The binder covers a mixed surface on its target, a TonB C-terminal domain-containing protein from Betaproteobacteria: one side of a helix, the glycine-rich loop leading into it, a neighbouring strand and the C-terminal tail. All structures and binding changes described here are computed, and none is measured.

Target sequence: MSSPPKTKEQSAETGPLNKSTSIAAAPAAAPASTQQASGGSNSWEGKILARLERFRRYPTASRIRGDEGVAYLRIKINREGQVLAAKLERSSGVPALDRAALEALERAAPLPRIPPERPDEAELLVPFEYFIN

Starting design, a 77-residue minibinder: QSDLEILRELREKTAVLLFQLANAEEKDYADMAEATKYFEAYEALYAKIEGEVSPKEKRQFAVAKLLYEYLKAKYNQ

Co-folded model of the target and the binder:
């Protein structure tokens, strides 16, 4: 047993991205509606993952070389799903896959709208998986 | 419905639940319990049919397991 994101810490890493000490910017002091099964593909988070999957492309050279990995992007979005900031928080170990993840995010924007019960901005740490067969 | 189809459904549901927990601002023990239920079902089925799963499915399971263990440790604090 160990931490799944190996060096994942609250990150205030430098760069053009705004520093943030929060994994998510959408605190839900929401009442009873959160006891619903919010975890399916119908949830806001499920819709985000589904959309990003639609726009993920495996780079041809990387597929031929057999490159695999998971890139983690920390993103900030507004209510309309526009990407306000994006940072590669954890590399997949393969620069081409890291670049592919950023490009997938660009193609997927705007992401699904933030639900009205959440704040107008959200910060998410999003995995981009690149696995062959 | 085949075991591989059920595995895919469990993987997808588990992935969303773990993503929600990883991005929650505050700990949510009810959501953690739900994610645990789905991850354990996913793990059990994966183990049952491991000889039939693809290398991609093995890596997908490994990623889910690492994230689940991370969150479990976080929630035990």
């Amino acid at each position: 047993m160990s931490s799944p994101p190996k060096t994942k810490e609250q990150s205030a890493e430098t760069g053009p991205l705004n520093k943030s000490t929060s994994i998510a910017a959408a605190p839900a002091a929401a009442p009873a509606s959160t006891q619903q099964a919010s975890g399916g593909s119908n949830s806001w988070e499920g819709k985000i993952l589904a959309r990003l999957e639609r726009f993920r492309r495996y780079p041809t050279a990387s597929r031929i070389r057999g490159d695999e990995g998971v890139a983690y992007l920390r993103i900030k979005i507004n209510r309309e799903g526009q990407v306000l900031a994006a940072k590669l928080e954890r590399s997949s170990g393969v620069p081409a896959l890291d670049r592919a993840a950023l490009e997938a995010l660009e193609r997927a924007a705007p992401l699904p709208r933030i639900p009205p019960e959440r704040p107008d901005e959200a910060e998410l740490l999003v995995p981009f998986e690149y696995f062959i067969n | 419905q085949s075991d591989l189809e059920i595995l895919r459904e469990l993987r997808e549901k588990t992935a969303v639940l773990l993503f929600q927990l990883a991005n929650a601002e505050e700990k949510d023990y009810a959501d953690m319990a739900e994610a645990t239920k789905y991850f354990e079902a996913y793990e059990a089925l994966y183990a049952k049919i491991e000889g039939e799963v693809s290398p991609k499915e093995k890596r997908q399971f490994a990623v889910a397991k690492l994230l689940y263990e991370y969150l479990k440790a976080k929630y035990n604090q």

In the starting model, the binder's first helix runs across target residues Ser38 to Leu49 and Leu124 to Pro127, while its third helix meets target Glu68 and Phe131 to Asn133.

## Candidate 1: Leu67

In this candidate, phenylalanine in place of Leu67 lowers the binder's predicted affinity. The leucine, in the third helix, has no stable target contact, so no lost interaction explains why the variant cannot be placed reliably. Leucine stays.

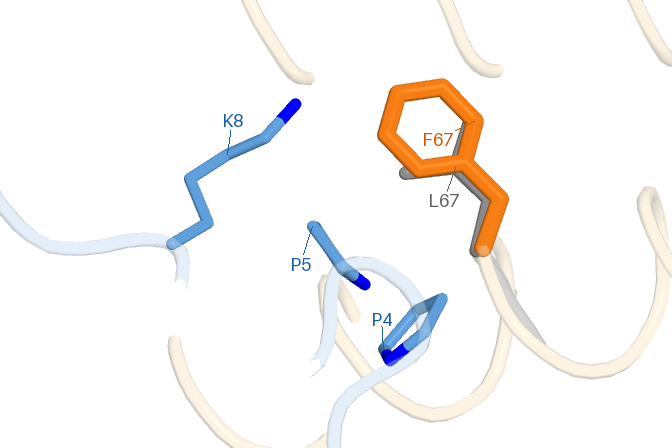
Phenylalanine (orange) in place of Leu67 (gray), overlaid on the earlier pose, with target Pro4, Pro5 and Lys8 (blue). Each close-up shows one of several predicted models, with close polar atoms joined by dashes; the text follows the consensus of the predictions, so the two can differ.

## Candidate 2: Leu17 and Lys56

With tyrosine in place of Leu17 and tryptophan in place of Lys56, predicted binding falls far below that of the best design so far. Binder Leu17 rests on target Gly39, while binder Lys56 lies along the target's tail, sharing a backbone hydrogen bond with its Asn133. The variant has no dependable pose, and either bulky ring could be responsible. Neither is kept.

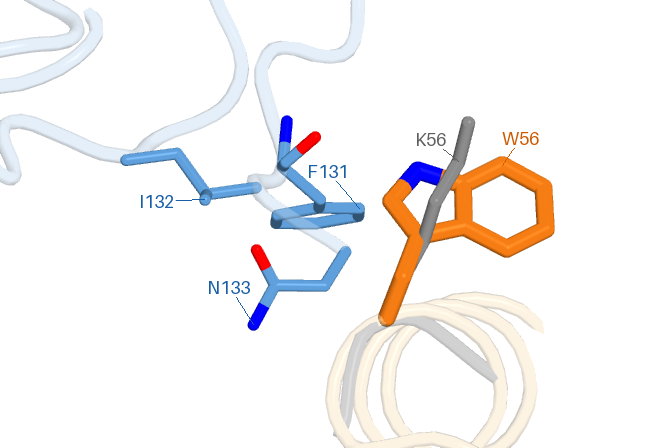
Tryptophan in place of Lys56, overlaid on the earlier pose, with target Phe131, Ile132 and Asn133.

## Candidate 3: Gln20

Glutamate in place of Gln20 in the binder greatly weakens predicted binding. This first-helix glutamine hydrogen-bonds to the target's Ser43, Glu45 and Ser38 backbone. Glutamate loses the amide's hydrogen-bond donor and would bring negative charge beside target Glu45, which may explain why no clear complex emerges.

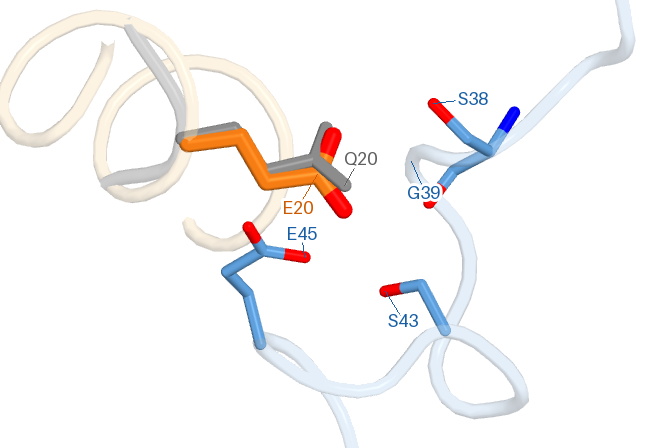
Glutamate in place of Gln20, overlaid on the earlier pose, with target Ser38, Ser43 and Glu45.

## Candidate 4: Val16

Here, tyrosine in place of Val16 makes the binder's modelled hold on the target much weaker. The valine, in the first helix, sits against target Gly40 and Gly46. Glycines let a helix approach closely, probably leaving little room for a ring, and the variant's placement is uncertain.

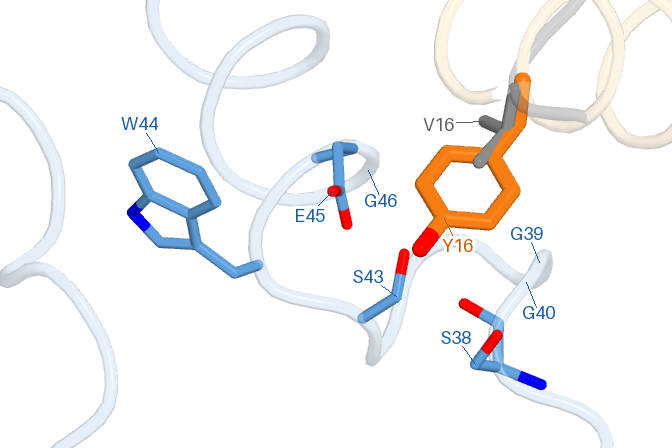
Tyrosine in place of Val16, overlaid on the earlier pose, with target Gly40 and Gly46.

## Candidate 5: Phe19

The variant with valine in place of Phe19 is predicted to trail the best design so far by a wide margin. From the first helix, the phenylalanine spans the target's helix (Glu45, Leu49) and strand (Val126, Pro127). Valine is presumably too short to bridge them, and it yields no trustworthy arrangement.

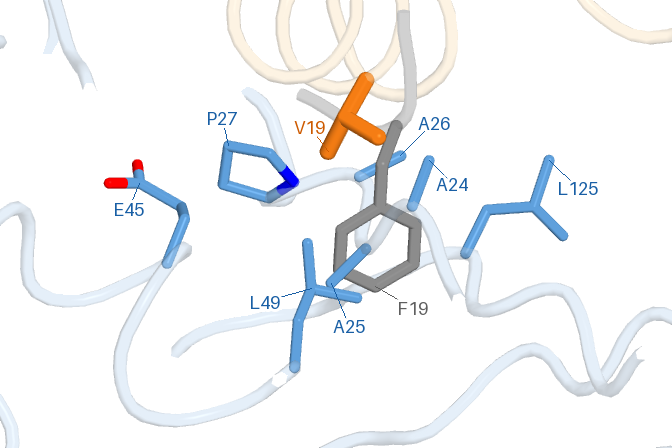
Valine in place of Phe19, with target Glu45, Leu49 and Leu125.

## Candidate 6: Phe19

Glutamate in place of Phe19 in the binder sharply reduces computed affinity. The pose is unresolved, but a carboxylate would probably be poorly solvated against target Leu49, Val126 and Pro127, and repelled by target Glu45. Phenylalanine is retained.

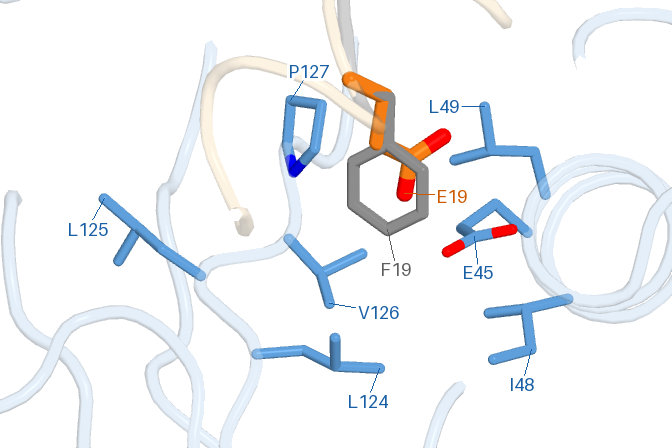
Glutamate in place of Phe19, overlaid on the earlier pose, with target Glu45, Leu49 and Val126.

## Candidate 7: Pro55

In this candidate, leucine in place of Pro55 leaves the binder with much lower predicted affinity. The proline only grazes target Asn133, yet the variant has no settled position. Proline often suits the beginning of a helix, so it may help shape the third helix where it meets the target's tail. The starting design still leads.

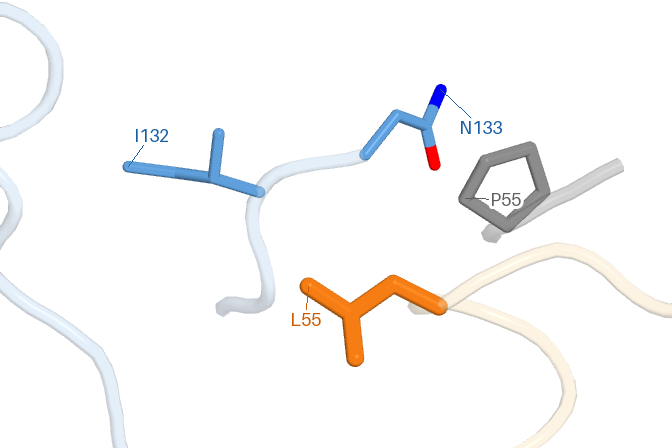
Leucine in place of Pro55, with target Ile132 and Asn133.

## Candidate 8: Leu67

The variant with isoleucine in place of Leu67 outperforms the best design so far in predicted binding. Where leucine has no lasting contact, isoleucine brushes target Tyr72, and the binder adopts a different pose. So light a touch does not explain the gain. The substitution is carried forward.

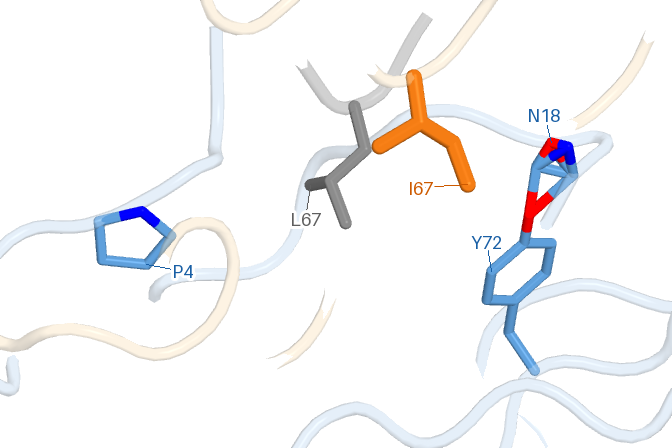
Isoleucine in place of Leu67, with target Pro4, Asn18 and Tyr72.

## Candidate 9: Ala15

Isoleucine in place of Ala15 in the binder severely weakens modelled binding. The alanine, in the first helix, just reaches target Leu49, whereas the variant cannot be positioned with confidence. A branched side chain may crowd this edge of the interface, and alanine stays.

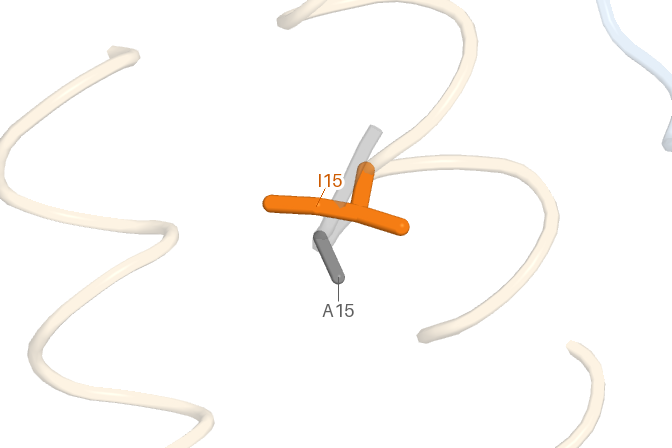
Isoleucine in place of Ala15, with no target residue close enough to draw.

## Candidate 10: Leu66

Here, glutamate in place of Leu66 raises the binder's predicted affinity. This third-helix leucine makes no consistent contact, while glutamate lightly touches target Arg90. The pose shifts, and binder Phe19 gains packing against target Leu124. Charge attraction or the added packing may contribute. Glu66 joins Ile67 in the best design so far.

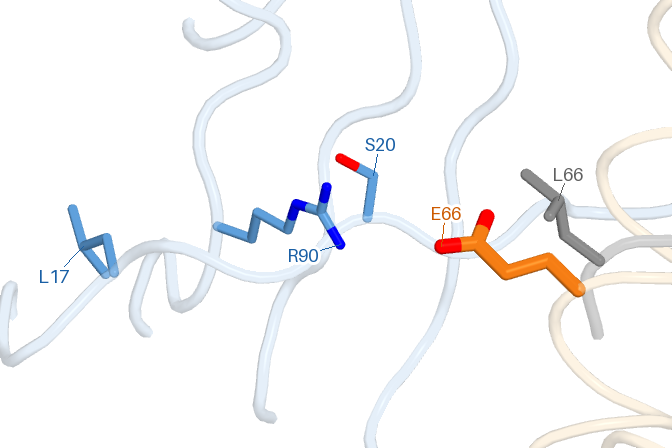
Glutamate in place of Leu66, with target Leu17, Ser20 and Arg90.

## Candidate 11: Arg11

With tyrosine in place of Arg11, computed binding falls far short of the best design so far. The first-helix arginine skims target Ala25 and Ala26, whereas tyrosine hydrogen-bonds to target Glu129. The binder shifts, however, and its Val16 and Phe19 lose their packing against target Glu45 and Leu124, respectively. The new bond apparently does not compensate.

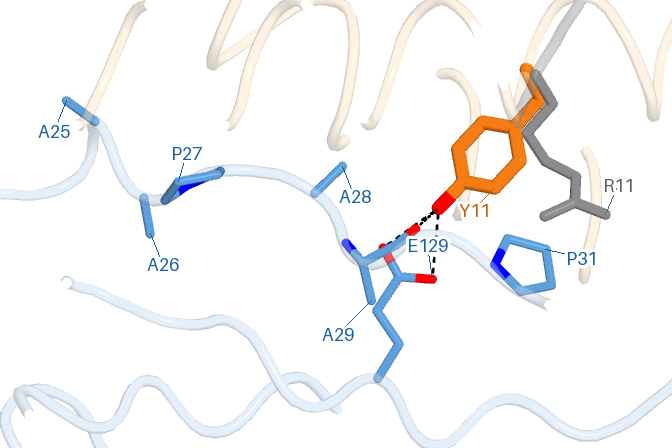
Tyrosine in place of Arg11, with target Ala25, Ala26 and Glu129.

## Candidate 12: Arg59

Phenylalanine in place of Arg59 in the binder greatly diminishes predicted binding. This third-helix arginine lies against target Phe131 and, in the starting model, forms a salt bridge with target Glu68. Phenylalanine lacks its charge and flexible reach, a plausible reason why the complex becomes poorly defined.

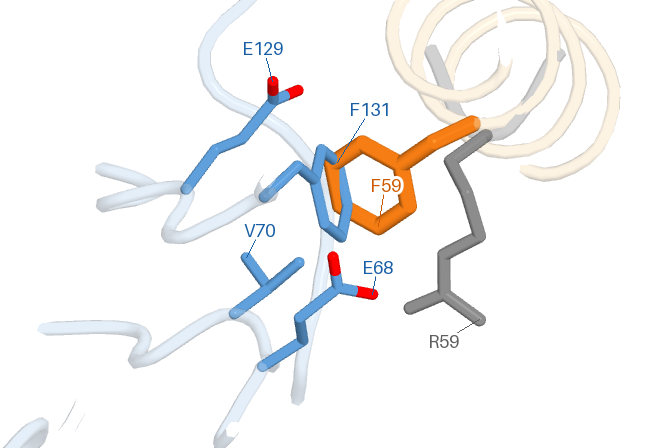
Phenylalanine in place of Arg59, overlaid on the earlier pose, with target Glu68 and Phe131.

## Candidate 13: Lys13 and Glu34

In this candidate, asparagine in place of Lys13 and leucine in place of Glu34 loosen the binder's predicted hold. In the first helix, lysine's packing against target Gly40 fades to a light touch. In the second, marginal contact moves from target Ser38 to Ala37. As the pose shifts, binder Asp31 gains a hydrogen bond to target Ser38, but binder Val16 stops packing against target Glu45. Neither substitution is isolated, and both are dropped.

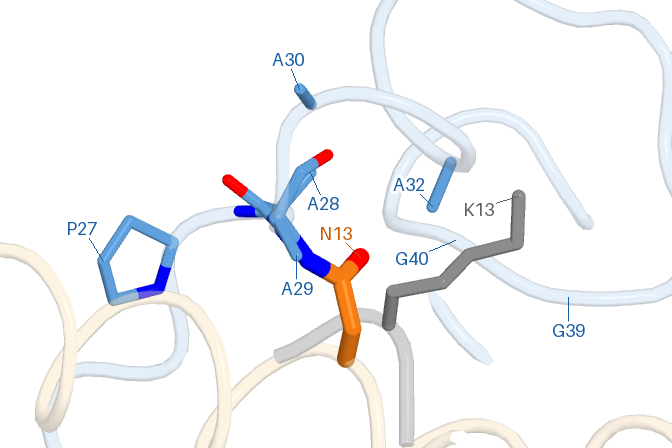
Asparagine in place of Lys13, with target Gly39 and Gly40.

## Candidate 14: Arg11

The variant with leucine in place of Arg11 is expected to bind far less well than the best design so far. It has no reliable pose, which arginine's faint contacts with target Ala25 and Ala26 do not explain. Since tyrosine also fares poorly here, the positive charge may matter.

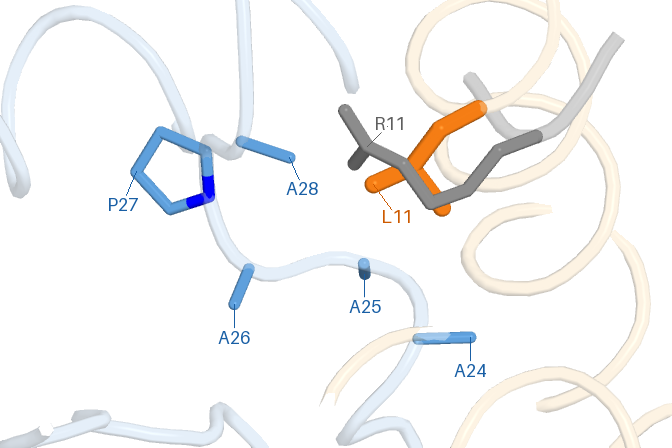
Leucine in place of Arg11, with target Ala25, Ala26 and Pro27.

## Candidate 15: Ile67

Tyrosine in place of Ile67 in the binder steeply lowers predicted affinity. In the best design so far the isoleucine grazes target Thr21, while tyrosine finds no steady partner and the binder sits differently. Together with the phenylalanine result, this suggests that the position accommodates aromatic rings poorly.

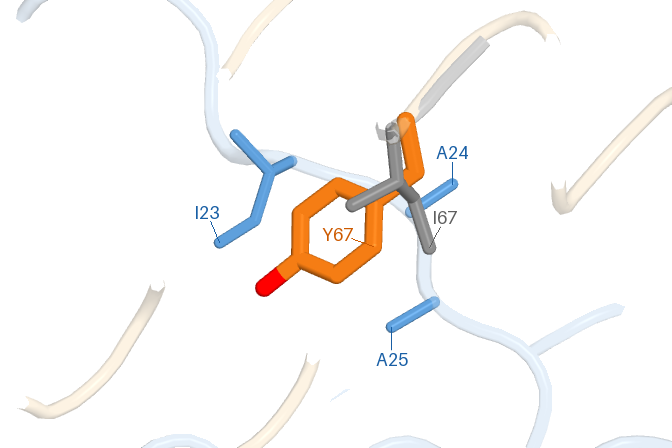
Tyrosine in place of Ile67, the earlier binder overlaid on the new pose, with target Ile23, Ala24 and Ala25.

## Candidate 16: Phe19

Here, tyrosine in place of Phe19 renders the binder much weaker in the prediction. The phenylalanine now nestles among target Glu45, Leu49, Leu124, Val126 and Pro127. One added hydroxyl leaves the pose undetermined, perhaps because this largely nonpolar site offers it neither room nor a suitably placed partner.

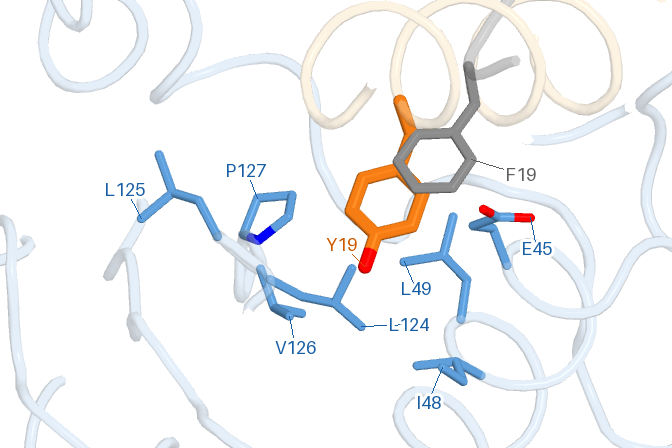
Tyrosine in place of Phe19, with target Leu49, Leu124 and Val126.

## Candidate 17: Asn23

With phenylalanine in place of Asn23, modelled binding lags far behind the best design so far. This first-helix asparagine rests on target Leu124 and hydrogen-bonds to the backbone of target Leu125. Phenylalanine cannot make that bond and may crowd the strand, and no convincing pose results.

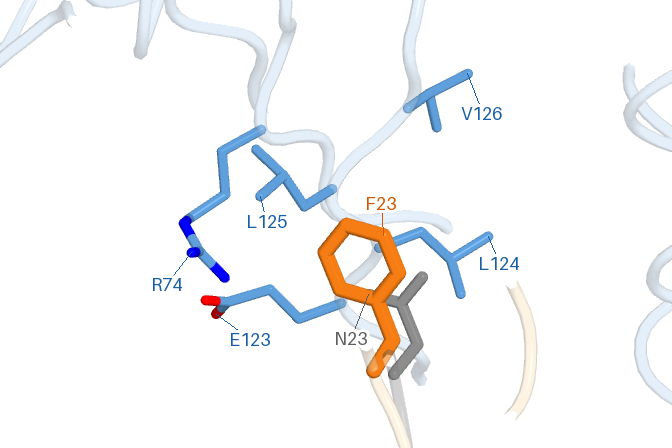
Phenylalanine in place of Asn23, overlaid on the earlier pose, with target Leu124 and Leu125.

## Candidate 18: Lys13 and Ile67

Serine in place of Lys13 and valine in place of Ile67 in the binder together strengthen predicted binding. Lysine's packing against target Gly40 gives way to serine's light touch on target Gly39, and valine brushes target Tyr72 instead of Thr21. The pose shifts, and binder Val16 and Phe19 lose packing against target Glu45 and Leu124, respectively. The same losses accompany tyrosine at position 11, so they alone do not decide the outcome. The contacts do not explain this gain, and neither substitution can be credited separately. Both are carried forward.

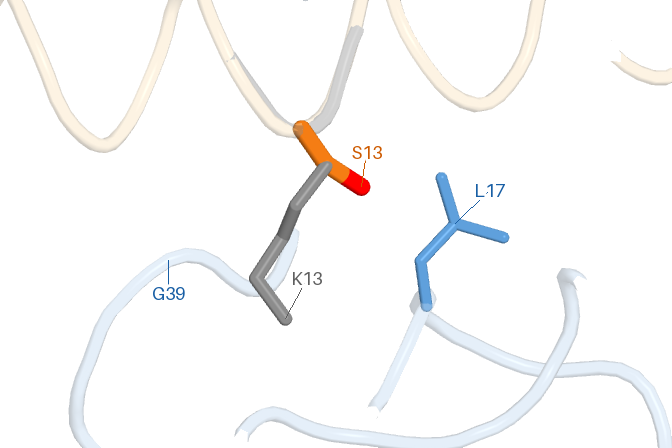
Serine in place of Lys13, the earlier binder overlaid on the new pose, with target Leu17 and Gly39.

## Candidate 19: Gln20

In this updated background, glutamate in place of Gln20 again leaves the binder with far lower predicted affinity. Glutamine hydrogen-bonds to target Ser43 and Glu45. In a different pose, glutamate keeps the first bond but loses the second while still lying against target Glu45, which points to repulsion between like charges. Glutamine stays.

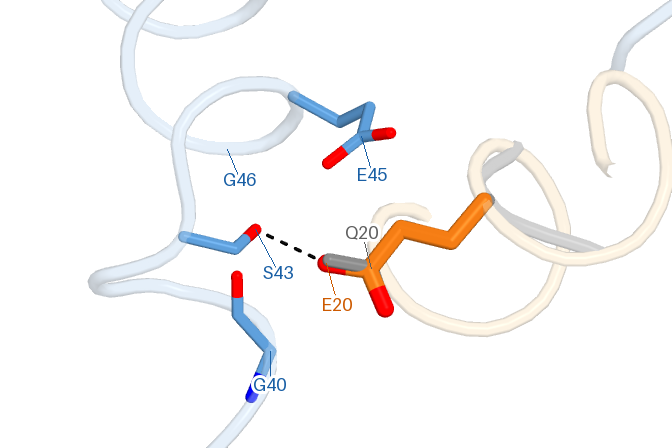
Glutamate in place of Gln20, the earlier binder overlaid on the new pose, with target Ser43 and Glu45.

## The overall best design

Candidate 18 ranks highest, with predicted binding far better than that of the starting design. It carries serine in place of Lys13, glutamate in place of Leu66 and valine in place of Leu67, and its interface is modelled with confidence.

Final sequence: QSDLEILRELRESTAVLLFQLANAEEKDYADMAEATKYFEAYEALYAKIEGEVSPKEKRQFAVAKEVYEYLKAKYNQ

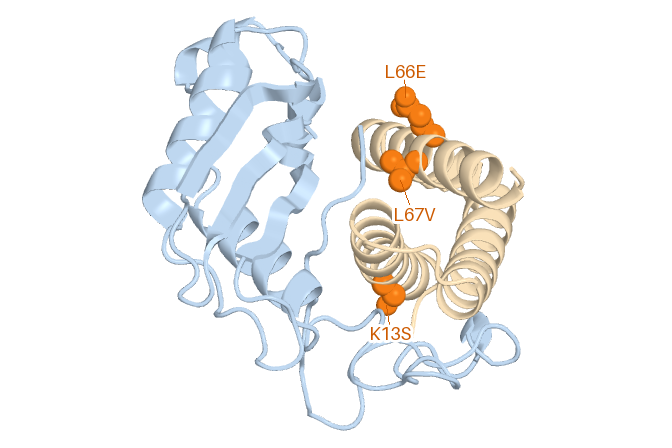
The whole final complex, with the target pale blue, the binder pale orange and the side chains that differ from the start as orange spheres.

Against this target, the predictions favor a first helix with a compact Val16 against the target's glycines and an unmodified Phe19 ring bridging its helix and strand. They also favor two neutral amides, binder Gln20 for target Ser43 and Glu45, and binder Asn23 for the backbone of target Leu125. In the binder's third helix, Lys56, Arg59, Gln60 and Val63 gather around target Phe131, with the arginine also pairing with target Glu68.

At the binder's margins, the predictions favor glutamate at position 66, a beta-branched aliphatic residue at 67 (isoleucine, or valine together with Ser13), and keeping Arg11, Ala15 and Pro55. They disfavor negative charge at positions 19 and 20, a shorter or hydroxylated side chain at 19, added bulk at 15 and 16, and aromatic rings at 23, 59 and 67.